# Refining an antibody against a DpnD/PcfM-like protein

The starting design was an antibody Fv whose heavy- and light-chain loops rested mainly on the β-strands of a DpnD/PcfM-like protein from Butyrivibrio. All structures and outcomes here came from computer models, and none was checked by experiment.

Target, possibly a single domain of the protein: MATAKVNAKIELQFGDKAINEEQLISMAKNAYGKKDIKNLDIYVKPEESKAYYVVNNDITGNFDL

Starting design: VH: DVKLVESGGGLVKLGGSLKLSCAASGFTFSHALMSWVRQTPEKRLELVAVIEAVGGDAYYPDTVKGRFTISRDNAQNTLYLQMSSLKSEDTALYYCARIVYKVGFAMGYWGQGTTLTVSS VL: DVVMTQTPLSLPVSLGDQASISCRSSQSLDHSFRGTSLHWYLQKPGQSPKLLIYKASNRASGVPDRFSGSGSGTDFTLKISRVEAEDLGVYFCSQSDMPTTTFGGGTKLEIK

A model of the two together, with the target as the first chain:
């Protein structure tokens, strides 16, 4: 166990959905479709039922939640 | 140098249609988040449409949703705005703008604009 | 939608004066890893808007250091330490939250 850091699990719950970080990353990778990801930002917008991503500080896209 | 050049503006009657174009150069267009912004006669700036690089999904504010369609041709480095059911409120100077991640999704580059006038 | 409110609408100045323009947002523009999503544009007479300040306080390329931006949360300020003739025009603040951008109503900086 890490004595200086918290081990954490995050789950977003909204409407009838529950989505964790690993699922969001997997969904973004699938939507992007290429294997050249070095950086990935994900912006989740539950009110739109969408998330938006930025790959390698450059390429943007989105996916449905 | 980034260059954005709009064209296709003109005088159109109420209820008419018009398609604007924006020729892009000096950057990797197929990676870019692109937008249309209009400036009304009162000089207010309003976002009109945004198009993603991947997937081609678009965003529209309610004022134009259902009437305007943003699209892109990555092979020709060209952004488009198809406008229909035009209203007097659509009279404006229309700018093509590139939204840039590295400056916080600010509109880092703007074209010179093309004017749409909607007459009765 | 995030509403952006600029004051004043018109700011008459003499050359060499300090100018100060306020922008207020209807909700916080602070982000944990993107920084503050508040930007400033200058539209000089007869020109298109040009990015001046991004993320509240960062000058865009080529912008002189007499321009400074500050603020966080919902309250932001653009200052010009010594106004020059080339600074005249309309200043717009904006917020960016992908995919949206909304603009303030503009502040016209003019000689008087």

Residues are numbered sequentially along each chain, with antibody positions labelled heavy or light. The heavy chain's CDR-H1 and CDR-H2 lay along the target strand that begins at Asp58, while CDR-H3 reached target Asp41, Tyr43, Val54 and Asn57. The light chain met target Asp41, Tyr43, Lys45, Tyr52 and Thr60. Each candidate was made from, and compared with, the working design, the best one found up to that point.

## CDR-H2 and the aromatic residues of CDR-H3

The first candidate combined heavy p.Asp57Lys and p.Phe105Met and was predicted to be deleterious. Heavy Asp57 had formed a salt bridge with target Lys50 and a hydrogen bond with Asn62, while heavy Phe105 had rested against target Tyr43 and Val54. The candidate could not be placed reliably. Charge repulsion or the missing ring could have been responsible.

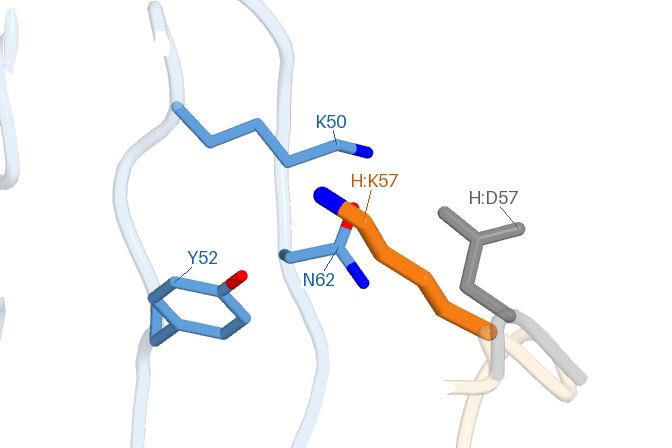
Heavy p.Asp57Lys overlaid on the earlier pose, with the old side chain gray, the new one orange, and target Lys50, Tyr52 and Asn62 blue. The close-ups each come from a single predicted structure, whose polar contacts are dashed; the text goes by what most predictions agree on, which may be fewer bonds.

Heavy p.Phe105Ser, made alone, came out behind in the prediction. Its binding position was uncertain, but small, polar serine probably could not cover target Tyr43 and Val54 as phenylalanine had.

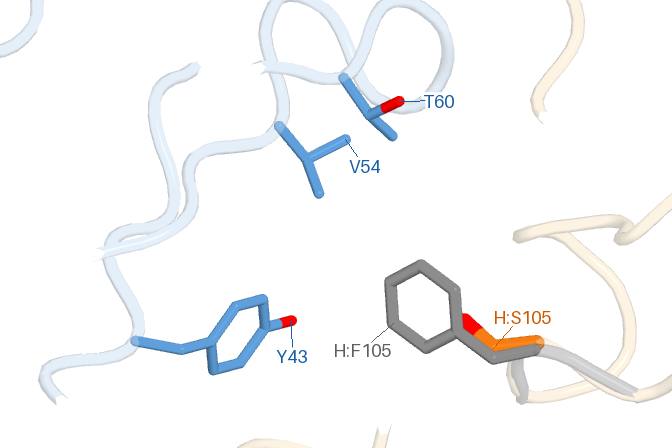
Heavy p.Phe105Ser overlaid on the earlier pose, near target Tyr43, Val54 and Thr60.

Together, heavy p.Ala53Tyr and p.Tyr101Arg were predicted to be deleterious. Heavy Ala53 had only grazed target Thr60, whereas heavy Tyr101 had hydrogen-bonded to target Asp41 and leaned on Val54 and Asn57. Arginine can pair with aspartate but makes a poor substitute for a ring on a nonpolar surface. With two replacements and no dependable model, the cause stayed open.

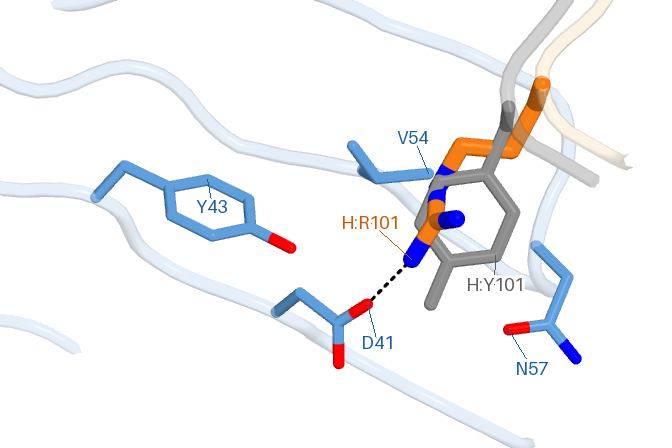
Heavy p.Tyr101Arg beside target Asp41, Tyr43, Val54 and Asn57.

The prediction put heavy p.Phe105Val behind as well, without settling on a binding position. Valine is hydrophobic but short, so this result and the serine result suggested that spanning target Tyr43 and Val54 took phenylalanine's size or flat shape.

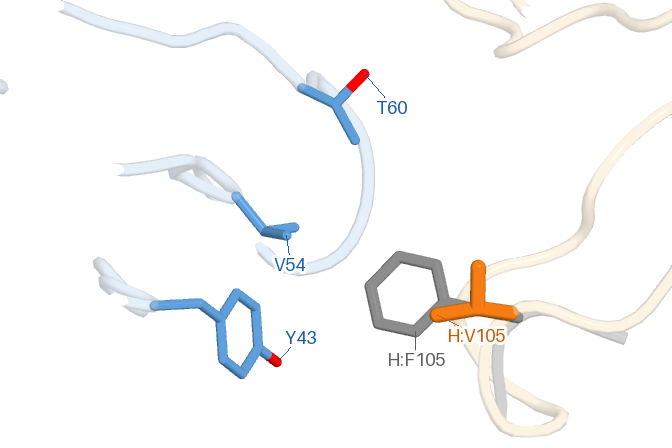
Heavy p.Phe105Val overlaid on the earlier pose, near target Tyr43, Val54 and Thr60.

## The light-chain loops and the edge of CDR-H2

Light p.Met98Tyr was predicted to be beneficial and became the working design. Like methionine, the tyrosine touched target Tyr52 and Thr60 and kept a backbone hydrogen bond to Lys45. Its rigid ring may have fitted that surface better. Elsewhere, heavy Tyr101 gained a hydrogen bond and close contact with target Tyr43. The gain came despite losing the heavy Asp57 salt bridge, the backbone bond from heavy Val54 to target Thr60, and the contact between heavy Phe105 and target Val54.

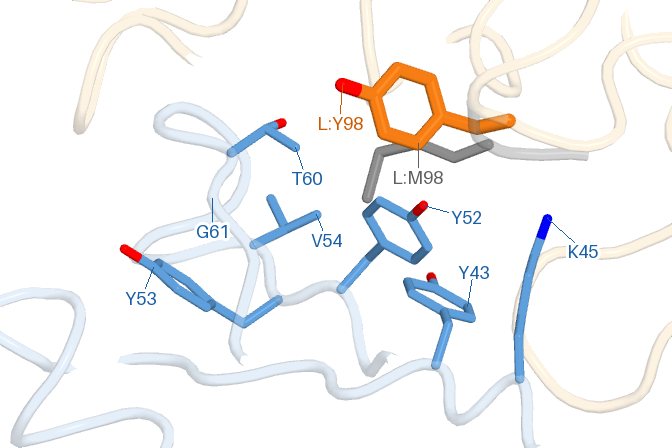
Light p.Met98Tyr among target Tyr43, Lys45, Tyr52, Thr60 and their neighbours.

Heavy p.Gly56Ser came out behind this new working design. The glycine had made no consistent contact with the target, and the candidate gave no trustworthy arrangement, so contacts offered no explanation.

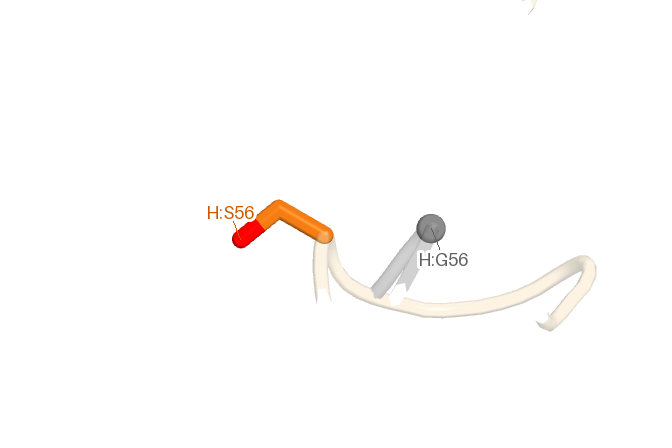
Heavy p.Gly56Ser, with no target residue near enough to draw.

A deleterious effect was predicted for light p.Pro99Trp. Proline had sat against target Tyr52, and the candidate's placement was unresolved. Tryptophan may have crowded the site or removed a backbone restraint that shaped CDR-L3.

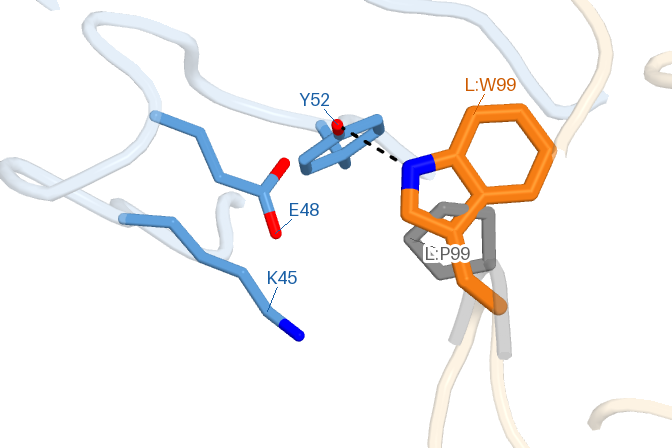
Light p.Pro99Trp near target Lys45, Glu48 and Tyr52.

With light p.Phe33Lys, the candidate fell behind in the prediction and had no well-defined fit. The CDR-L1 phenylalanine had lain against target Asp41 and Tyr43. Any attraction between lysine and the aspartate apparently failed to make up for the ring.

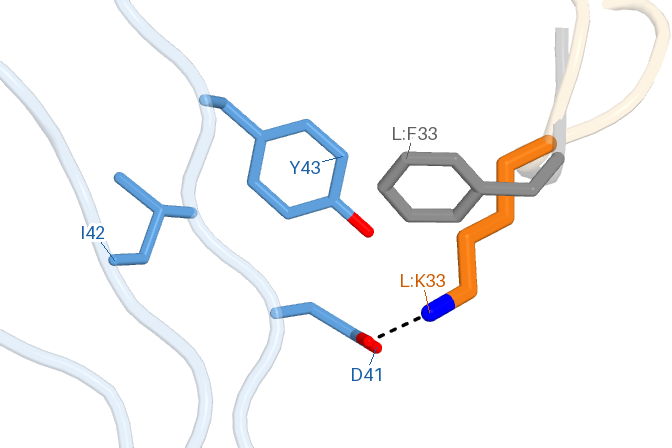
Light p.Phe33Lys near target Asp41, Ile42 and Tyr43.

Pairing heavy p.Gly56Ser with light p.Pro99Phe was predicted to be deleterious, and the modelled complex was again unreliable. A second large aromatic had displaced the proline beside target Tyr52. However, the serine had already done poorly alone, so phenylalanine could not be singled out.

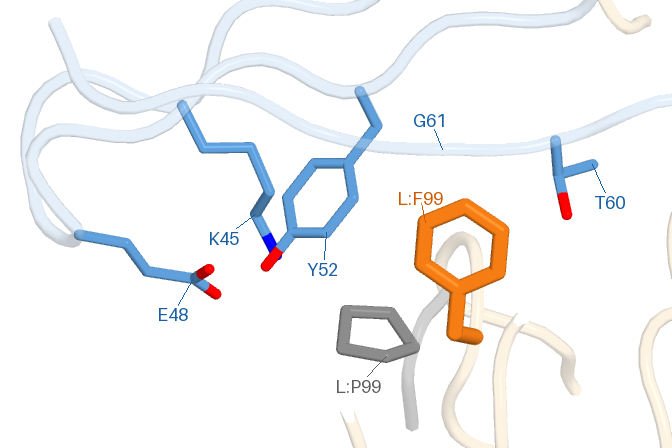
Light p.Pro99Phe near target Lys45, Glu48, Tyr52, Thr60 and Gly61.

Light p.Tyr98Gln came out far behind in the prediction, with no credible placement. Glutamine could in principle keep the backbone bond to target Lys45, but it lacks the broad nonpolar face that tyrosine had presented to target Tyr52 and Thr60. Taken with the methionine result, this pointed to a preference for hydrophobic bulk.

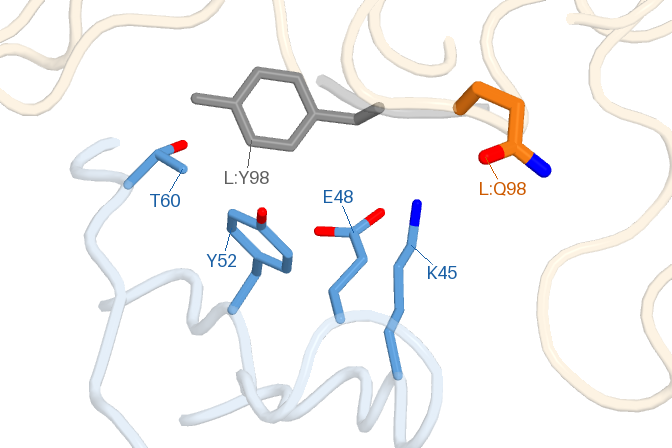
Light p.Tyr98Gln overlaid on the earlier pose, near target Lys45, Glu48, Tyr52 and Thr60.

## The heavy-chain loops around target Asn57 to Asn62

The combination of heavy p.Glu52Phe and p.Lys102Gly was predicted to be beneficial, and both were carried forward. Heavy Glu52 had touched target Gly61 and hydrogen-bonded to Asn62. Phenylalanine spread across target Tyr52, Thr60, Gly61 and Asn62, a largely uncharged patch that plausibly suited a ring. Heavy Gly102 gave up the lysine's contact with target Asn57.

Nearby, heavy Leu33 reached target Thr60, and heavy Ala53 formed backbone hydrogen bonds with it. Heavy Asp57 lost its bond to target Asn62, and heavy Tyr101 lost its hold on target Tyr43. Neither replacement was tested alone, so the credit belonged to the pair.

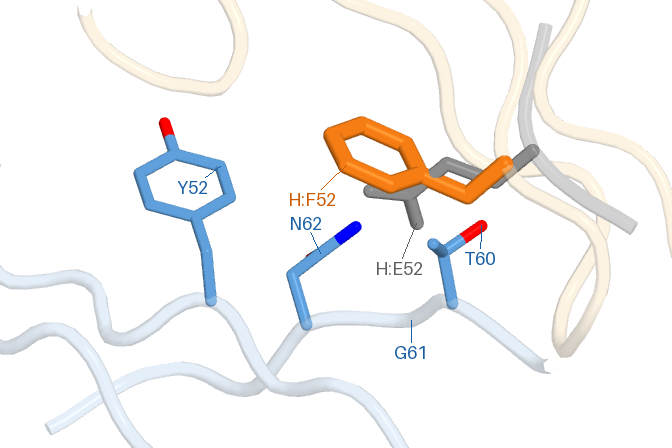
Heavy p.Glu52Phe against target Tyr52, Thr60, Gly61 and Asn62.

Tried on this background, heavy p.Gly56Ser came out ahead in the prediction and joined the working design. Serine made no lasting target contact either. Its neighbour, heavy Asp57, regained the salt bridge with target Lys50 while also approaching the like-charged Asp64, and heavy Val54 lost a contact with target Tyr32. Because the same replacement had been unfavorable earlier, its effect probably ran through loop shape and depended on the surrounding residues.

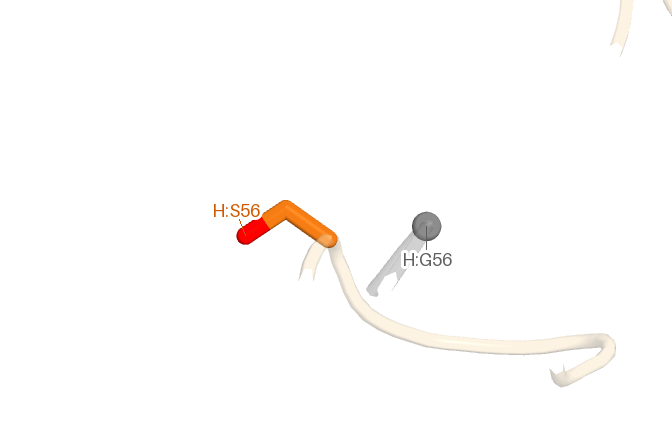
Heavy p.Gly56Ser, with no target residue within drawing range.

Heavy p.His31Asp was predicted to be deleterious. Both side chains touched target Ile59, but histidine's hydrogen bond to target Asp58 gave way to two negative charges side by side, a likely source of repulsion. Heavy Asp57 also traded its salt bridge for a hydrogen bond to target Asn62 and moved away from Asp64.

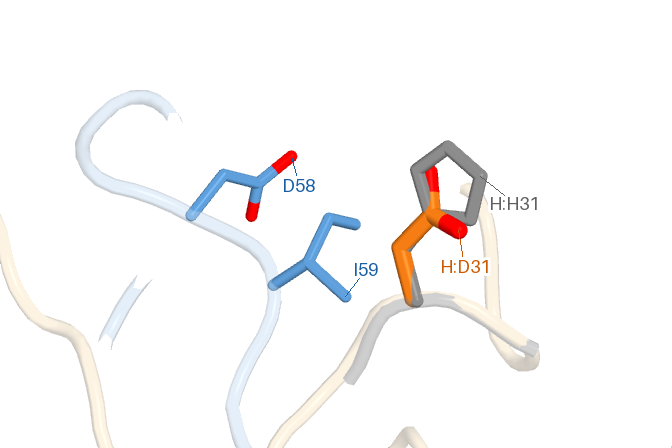
Heavy p.His31Asp beside target Asp58 and Ile59.

For heavy p.Tyr101Trp, the prediction was strongly deleterious. Tryptophan still hydrogen-bonded to target Asp41 and touched Val54 and Asn57. It lacked tyrosine's hydrogen bond to Asn57 and snug fit against Asp41, while heavy Val54 recovered its contact with target Tyr32. The tyrosine hydroxyl, which can both donate and accept hydrogen bonds, may have mattered, although these modest changes only partly explained so large a drop.

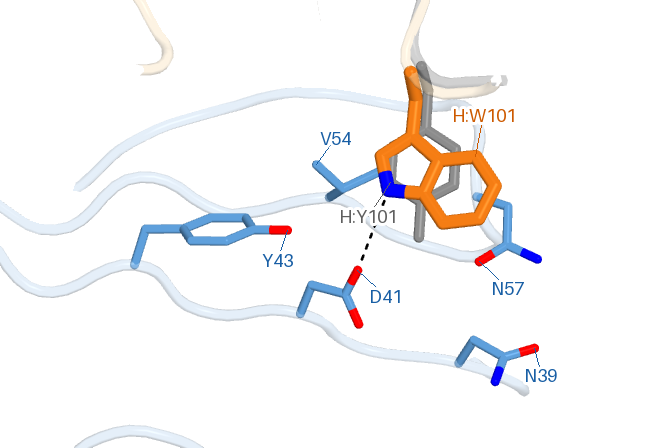
Heavy p.Tyr101Trp among target Asn39, Asp41, Tyr43, Val54 and Asn57.

Heavy p.Ala53Glu finished far behind in the prediction. Alanine's backbone hydrogen bonds with target Thr60 disappeared, and glutamate touched target Ile59 instead. Heavy Tyr101 also lost its close fit against target Asp41. A longer, charged side chain may have kept the loop from lying close to the strand.

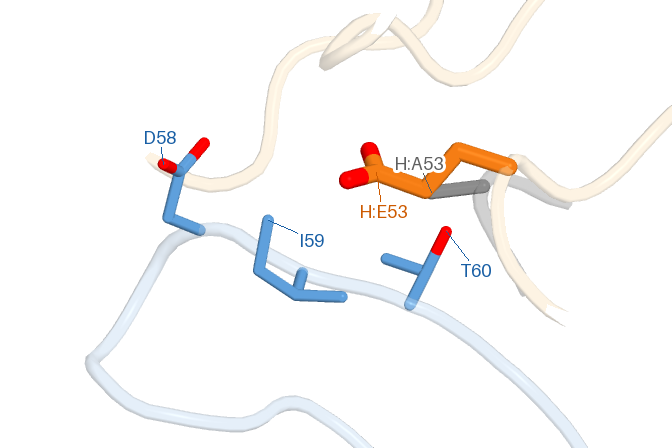
Heavy p.Ala53Glu near target Asp58, Ile59 and Thr60.

Heavy p.Leu33Pro was predicted to be highly deleterious and left the binding position in doubt. Leucine had rested on target Thr60. Proline has less reach and no backbone NH, so it may have both removed that contact and distorted CDR-H1.

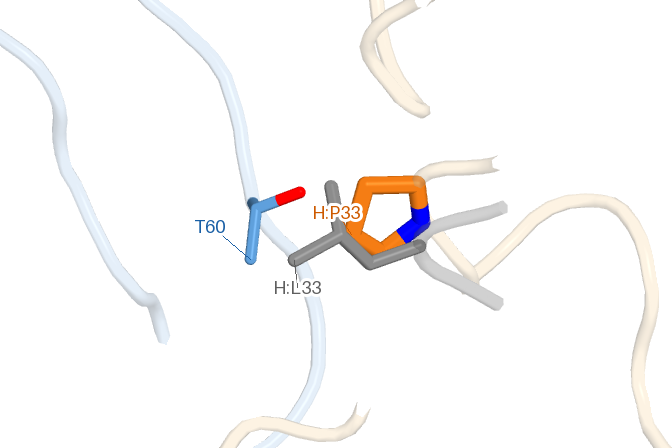
Heavy p.Leu33Pro near target Thr60.

## What the target wants from a binder

The best design carried light p.Met98Tyr and heavy p.Glu52Phe, p.Gly56Ser and p.Lys102Gly. It came out far ahead of the start in the prediction, with a confidently modelled interface.

Final design: VH: DVKLVESGGGLVKLGGSLKLSCAASGFTFSHALMSWVRQTPEKRLELVAVIFAVGSDAYYPDTVKGRFTISRDNAQNTLYLQMSSLKSEDTALYYCARIVYGVGFAMGYWGQGTTLTVSS VL: DVVMTQTPLSLPVSLGDQASISCRSSQSLDHSFRGTSLHWYLQKPGQSPKLLIYKASNRASGVPDRFSGSGSGTDFTLKISRVEAEDLGVYFCSQSDYPTTTFGGGTKLEIK

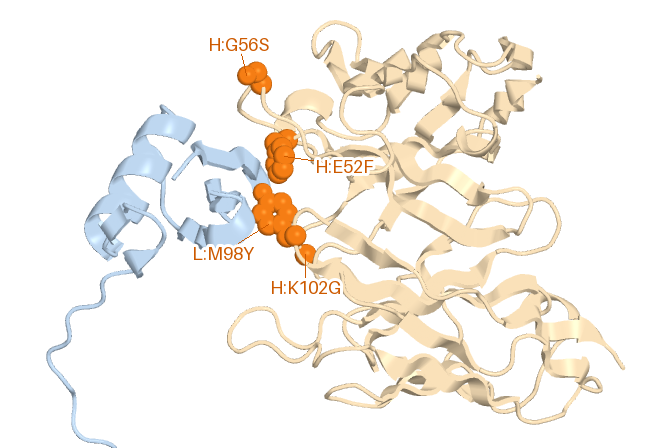
The final complex, with the target pale blue, the antibody pale orange and the replaced side chains as orange spheres.

The predictions favored aromatic rings over the target's Tyr43, Tyr52, Val54 and Thr60. Light Tyr98 touched all four in the final model and hydrogen-bonded to the backbone of target Tyr53 and Gly61. Heavy Phe105 covered target Tyr43 and Val54, while heavy Phe52, introduced alongside Gly102, covered target Tyr52, Thr60 and Gly61.

Around the rings, the favored design kept well-matched polar partners: heavy His31 for target Asp58, heavy Tyr101 for target Asp41 and Asn57, heavy Asp57 for target Lys50, and light Asp97 for target Lys45. Heavy Ala53 and Val54 held target Thr60 through their backbones, with heavy Leu33 alongside and light Pro99 against target Tyr52. Heavy Ser56 was favored only after positions 52 and 102 had changed.

The predictions argued against shrinking heavy Phe105, enlarging heavy Tyr101 or light Pro99, and putting glutamine at light 98, lysine at light 33 or proline at heavy 33. They also disfavored acidic side chains at heavy 31 and 53, close to the target strand bearing Asp58.